Interviewer: The target is a bacterial HicA family toxin from a type II toxin-antitoxin system: MKIKEFIRRLKRAGVTFVAHRSGSSHHMAYRGQRKTPVPVHEGQDYDDQFLREICKHLGLDPREIVP

The starting binder is this nanobody: DVQLVESGGGLVQPGGSLRLSCAASGDISRFMATGWYRQAPGKQRELVATIILGDMAYYADSVKGRFTISRDNAKNTVYLQMNSLRPEDTAVYYCNAVRLDDSGELEDYWGQGTLVTVSS

Predicted complex (target, then binder):
Amino acid sequence: MKIKEFIRRLKRAGVTFVAHRSGSSHHMAYRGQRKTPVPVHEGQDYDDQFLREICKHLGLDPREIVP
Amino acid sequence: DVQLVESGGGLVQPGGSLRLSCAASGDISRFMATGWYRQAPGKQRELVATIILGDMAYYADSVKGRFTISRDNAKNTVYLQMNSLRPEDTAVYYCNAVRLDDSGELEDYWGQGTLVTVSS
């Protein structure tokens, strides 16, 4: 899945992304007290297993985000 | 201030192996992500591998199955084991670490880079 689509789905599921100053290699995703950095590189494809692990860290059902 | 120092680069023949090390001046368990990027001449820097919260490892498709990232918290060191090296793996490899500051902004730390050359 493309990282931009993944981020869009996380936001719809109630995940908040903190805007960062330029030059950061990651964006921070928050859901309640859970947080994880998410690498954001538009030129790279991310495998679904990695994206599902991010979902688990945020307390989301991975199958609802990355079927 | 955190410093990252890479080592282990060099010249190797195709099919060979190298192990990169990134020694941190501080406690690496405080970083949200630690990993490796590479940049070949004339190309954009790309993410090679990173360890994110709870030992969640990401690998670029081009290195998956050949490279293994690991970290040793007691030594404050991140490793990249590179096997079955190919000429297209030739690049300067950079260690990267990312931390949240007190204001909630992500801070990137970068090493100086170590050159890996894969050539006959």

How does it sit?

Designer: Its CDR2 loop lies against target Pro37 and the helix bearing Phe50 and His57. CDR3 covers target Ser24 through Met28, and the framework meets target His41. Numbering is sequential along each chain, without an antibody scheme. The structures and every effect on binding come from computation, not experiment.

Interviewer: What do the binder swaps p.Val98Asn and p.Asp108Glu do together?

Designer: Predicted affinity holds level, so the starting design remains the parent, our running best. Asn98 hydrogen-bonds to target His26 where valine packed, while Glu108 keeps the bonds to target Ser25 but loses one to Ser24.

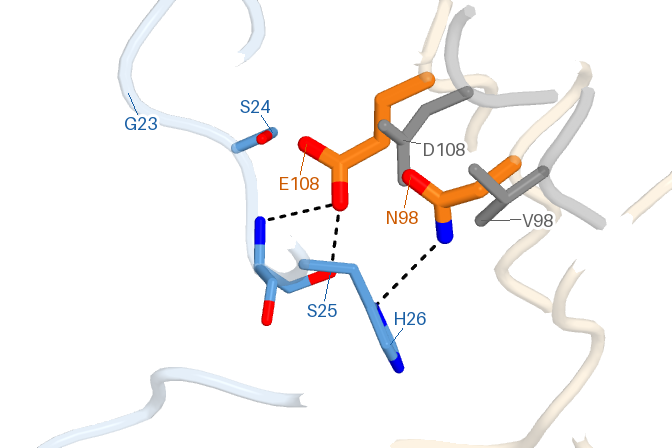
Swaps p.Val98Asn and p.Asp108Glu by target Ser24, Ser25 and His26, with old side chains gray, new ones orange and target residues blue. Here and below, any dashes link polar atoms that lie close in one sampled model; the text counts only contacts that most of the models share.

Interviewer: And p.Ala57His with p.Leu100Tyr?

Designer: The variant ranks alongside the parent, which stays. Binder His57 only grazes the target. Tyr100 trades packing on target Lys35 for a hydrogen bond to target Tyr30, perhaps an even exchange.

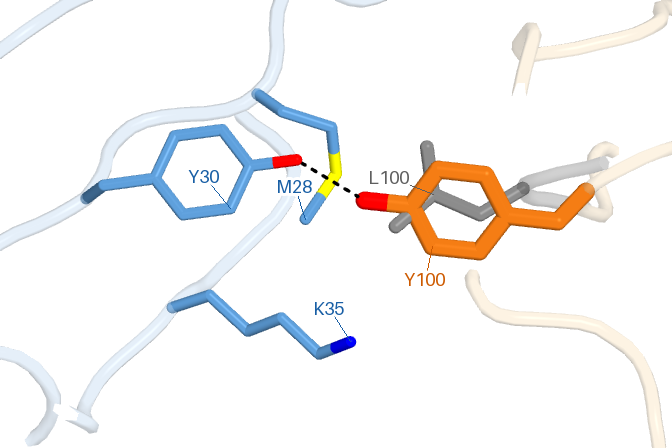
Swap p.Leu100Tyr beside target Met28, Tyr30 and Lys35.

Interviewer: What about p.Glu105Ile?

Designer: Predicted affinity rises, making this the parent. Glutamate bonded to the backbone of target Arg21; isoleucine instead rests against target Ala19 and His20. Binder Asp101 gains a salt bridge to that arginine, though binder Val98 loses its packing on target His26. The benefit may be partly indirect.

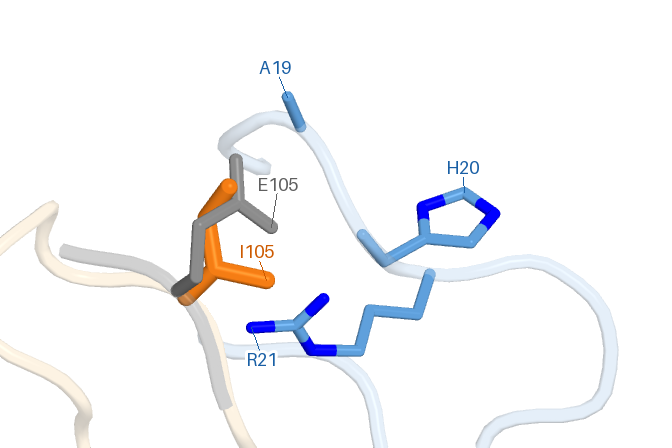
Swap p.Glu105Ile beside target Ala19, His20 and Arg21.

Interviewer: How does p.Leu53Ile with p.Tyr59Phe fare?

Designer: It ranks lower. Isoleucine branches nearer the backbone and loses leucine's contact with target His57, a plausible cause. Binder position 59 makes no lasting contact either way, but neighboring Tyr58 loses its bond to the backbone of target Asp45.

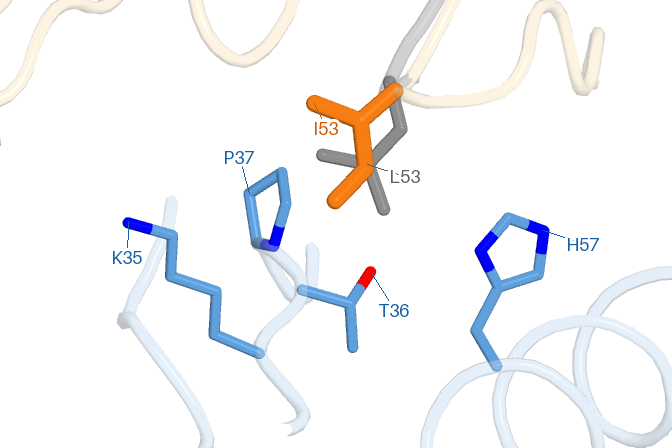
Swap p.Leu53Ile near target Thr36, Pro37 and His57.

Interviewer: And p.Asn96Gly with p.Asp101Val?

Designer: The predicted effect is negative. Valine cannot keep aspartate's salt bridge to target Arg21. Binder Asn96 hardly met the target, but glycine might loosen the loop, so either swap could be responsible.

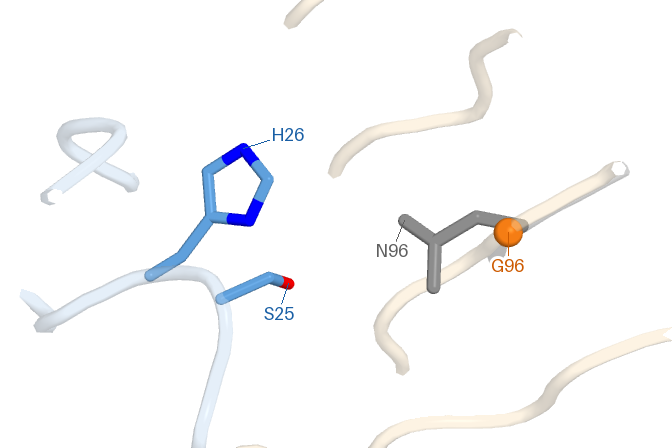
Swap p.Asn96Gly near target Ser25 and His26.

Interviewer: What comes of p.Met56Ile and p.Ala57Ile?

Designer: The pair comes out ahead in the prediction, and both carry forward. Ile56 keeps methionine's contacts with target Glu53, Ile54 and His57 and adds Phe50, which binder position 57 still only brushes. Fuller hydrophobic coverage of the helix may help, though neither swap is isolated.

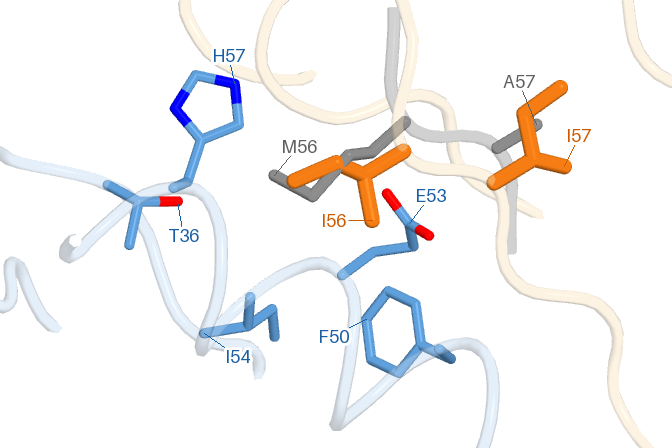
Swaps p.Met56Ile and p.Ala57Ile by target Phe50, Glu53, Ile54 and His57.

Interviewer: How about p.Leu100Val with p.Leu106Trp?

Designer: Predicted affinity falls sharply. The shorter Val100 no longer reaches target Lys35, and Trp106 gains target His20 but gives up Pro37. Binder Asp101 and Ile105 both let go of target Arg21, suggesting that the size changes disturb CDR3.

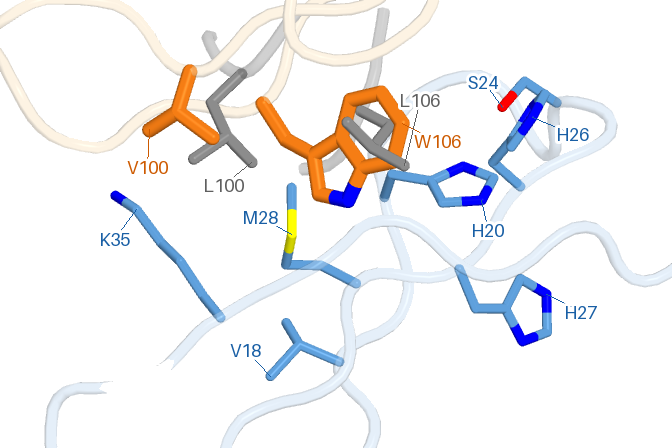
Swaps p.Leu100Val and p.Leu106Trp around target His20, His26, Met28 and Lys35.

Interviewer: And p.Ile52Leu alone?

Designer: The prediction is essentially unchanged, and so the parent stays. Leu52 keeps target Pro37 and Phe50 and adds Ile54, but binder Leu53 loses its packing, possibly canceling the gain.

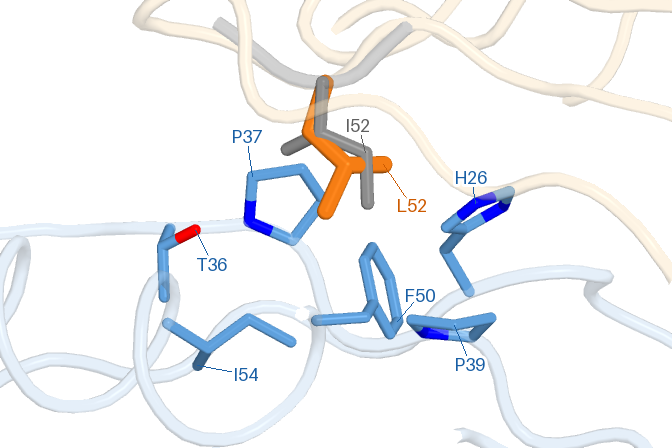
Swap p.Ile52Leu among target Pro37, Phe50 and Ile54.

Interviewer: What happens with p.Asn96Tyr and p.Leu106Thr?

Designer: That variant ranks far lower. Tyr96 gains packing on target His26, but Thr106 abandons target His26, His27 and Pro37. Its new hydrogen bonds to target Arg21 and Ser24 seem a poor substitute for leucine's nonpolar bulk.

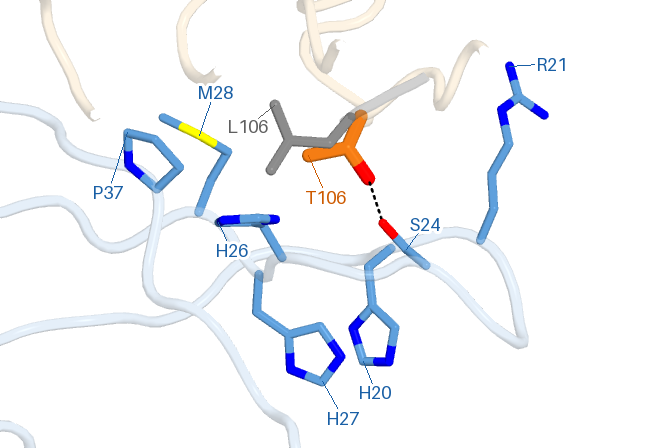
Swap p.Leu106Thr by target Arg21, Ser24, His26 and Met28.

Interviewer: And p.Tyr58Leu with p.Asp108Asn?

Designer: The pair is computed to be strongly unfavorable. Leu58 still lies against target Tyr46 and Phe50 but, lacking a hydroxyl, loses the bonds to target Gln44 and the Asp45 backbone. Asn108 still bonds to target Ser25, though its lost charge could also matter.

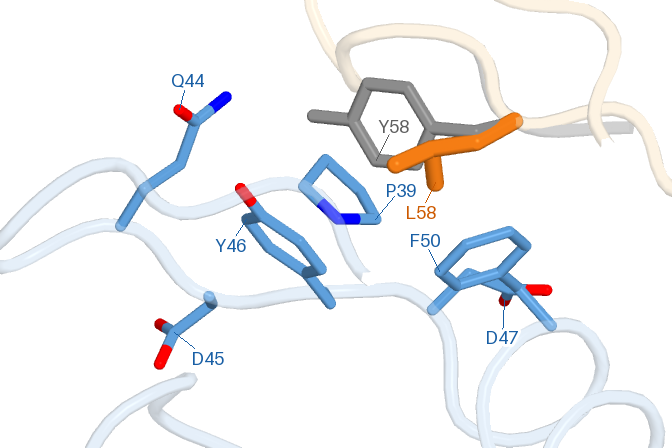
Swap p.Tyr58Leu beside target Gln44, Asp45, Tyr46 and Phe50.

Interviewer: What if p.Asp108Glu comes with p.Val98Leu?

Designer: The variant comes out behind in the prediction. Leu98 gains packing on target His26 while binder Ala33 loses it. Glu108 drops the bond to the backbone of target Ser25, and contacts with target Arg21 disappear. The longer side chains may shift the loop.

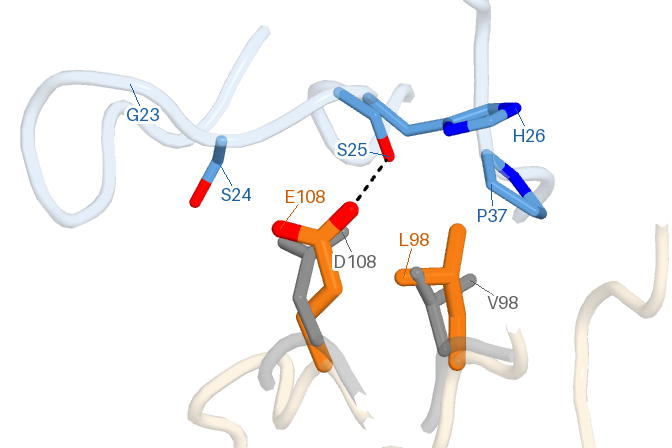
Swaps p.Val98Leu and p.Asp108Glu near target Ser25 and His26.

Interviewer: And p.Ile57Val with p.Asp101Asn?

Designer: The predicted effect is neutral, and neither is kept. Val57 skims target Phe50 as isoleucine did. Asn101 loses the salt bridge to target Arg21, which suggests that the bridge is dispensable.

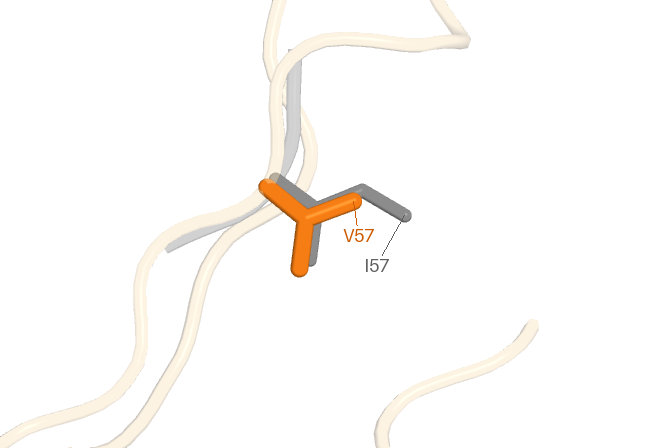
Swap p.Ile57Val, with no target residue near enough to draw.

Interviewer: What about p.Asp55Ser with p.Leu100Gln?

Designer: This variant ranks higher and becomes the parent. Gln100 keeps leucine's packing on target Met28, and its amide hydrogen-bonds to target Tyr30 and Lys35, which may suit this partly polar patch. Ser55 loses a faint contact with target His57 and removes a charge, so it could contribute too.

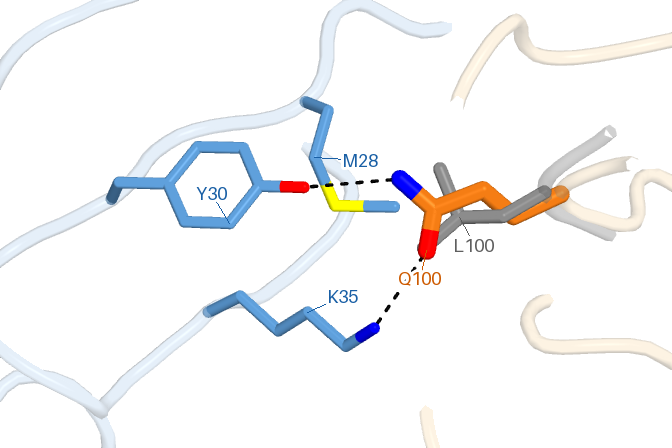
Swap p.Leu100Gln beside target Met28, Tyr30 and Lys35.

Interviewer: How do p.Ile52Met and p.Asp108His fare?

Designer: Predicted affinity falls steeply. Met52 reaches target Ile54, but binder Ile56 loses that contact. His108 lacks aspartate's bond to the backbone of target Ser25, and target Arg21 is released. Both loops may be disturbed.

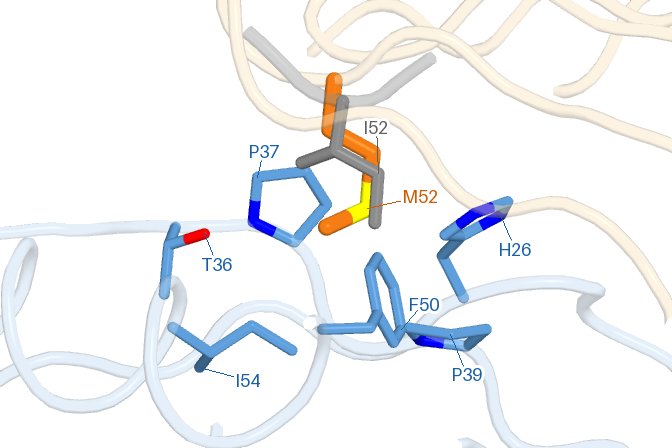
Swap p.Ile52Met among target Pro37, Pro39, Phe50 and Ile54.

Interviewer: And p.Leu53Asn with p.Gln100Tyr?

Designer: They come out far behind in the prediction. Asn53 hydrogen-bonds to target Thr36 and His57 but gives up packing on Thr36 and Pro37. Tyr100 rests against target Lys35 instead of bonding to it. Uncovering the nonpolar proline may be part of the cost.

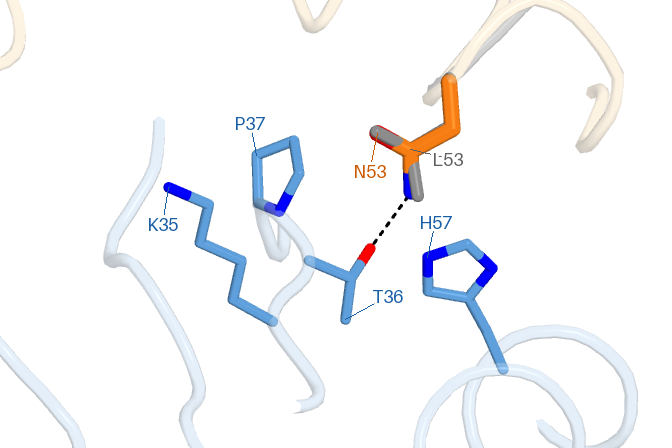
Swap p.Leu53Asn near target Thr36, Pro37 and His57.

Interviewer: What does p.Leu53Tyr do by itself?

Designer: It is computed to be unfavorable. Tyrosine retains all of leucine's partners and adds packing and a backbone hydrogen bond at target Lys35, so the contacts don't explain the result.

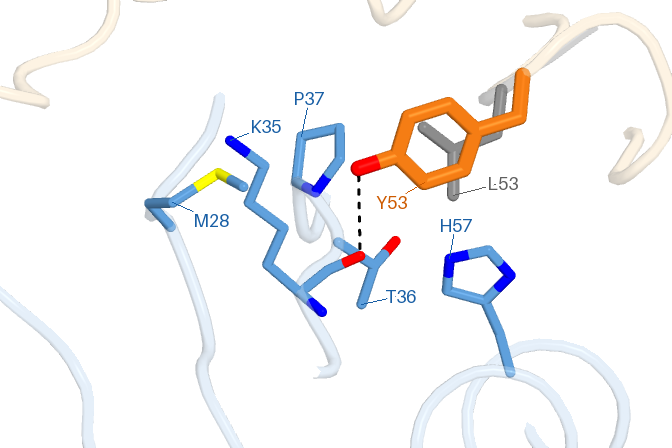
Swap p.Leu53Tyr near target Lys35, Thr36, Pro37 and His57.

Interviewer: And p.Asn96Val with p.Val98Phe?

Designer: The predicted effect is strongly negative. Val96 has no lasting contact, while Phe98 presses on target His26, which valine only grazed. Binder Ala33 loses that histidine and binder Asp108 loses its bonds to target Ser25, so the ring may crowd its neighbors.

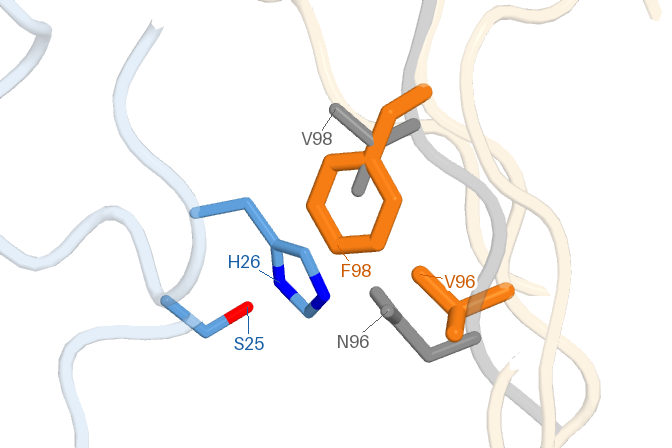
Swaps p.Asn96Val and p.Val98Phe by target Ser25 and His26.

Interviewer: What about p.Ile52Leu with p.Ile105Tyr?

Designer: The variant roughly ties with the parent, which stays. Leu52 exchanges target Pro39 for Ile54. Tyr105 extends beyond target Arg21 to Ala19 and His20, without a net predicted gain for the pair.

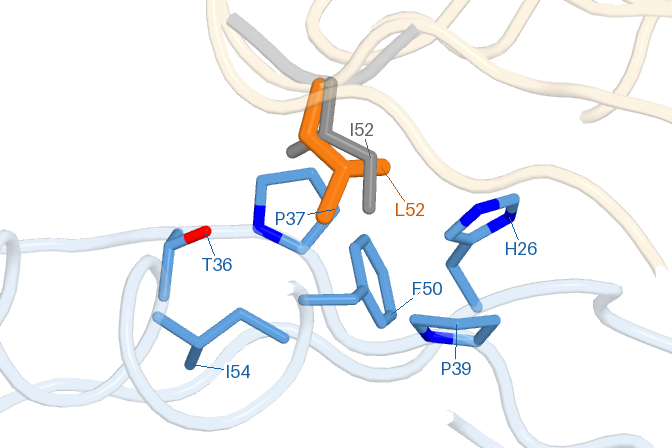
Swap p.Ile52Leu beside target Pro37, Pro39, Phe50 and Ile54.

Interviewer: Which design is best overall?

Designer: The one carrying p.Asp55Ser, p.Met56Ile, p.Ala57Ile, p.Leu100Gln and p.Glu105Ile. It ranks far higher than the start, with a confidently predicted interface: DVQLVESGGGLVQPGGSLRLSCAASGDISRFMATGWYRQAPGKQRELVATIILGSIIYYADSVKGRFTISRDNAKNTVYLQMNSLRPEDTAVYYCNAVRQDDSGILEDYWGQGTLVTVSS

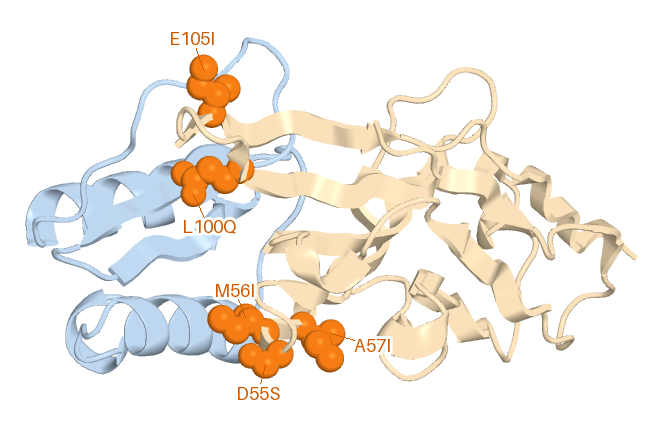
The final complex, with the target pale blue, the binder pale orange and the changed side chains as orange spheres.

Interviewer: So what does this target want from a binder?

Designer: The predictions favor aliphatic side chains at binder positions 52, 53 and 56, covering target Pro37 and the helix. Position 52 accepts isoleucine or leucine, while 53 does best with leucine. Beside them, binder Tyr58 supplies both a ring for packing and a hydroxyl for hydrogen bonding.

In CDR3, they favor Leu106 against target His26 through Met28, Asp108 bonding to target Ser25, and a hydrophobic residue at 105. Binder Gln100, favored together with Ser55, offers an amide to target Tyr30 and Lys35.

They argue against bulky residues at binder position 98 and against replacing Leu106 or Tyr58, although that evidence comes from paired swaps. Extra contacts alone don't ensure higher predicted affinity, especially when neighboring residues lose theirs.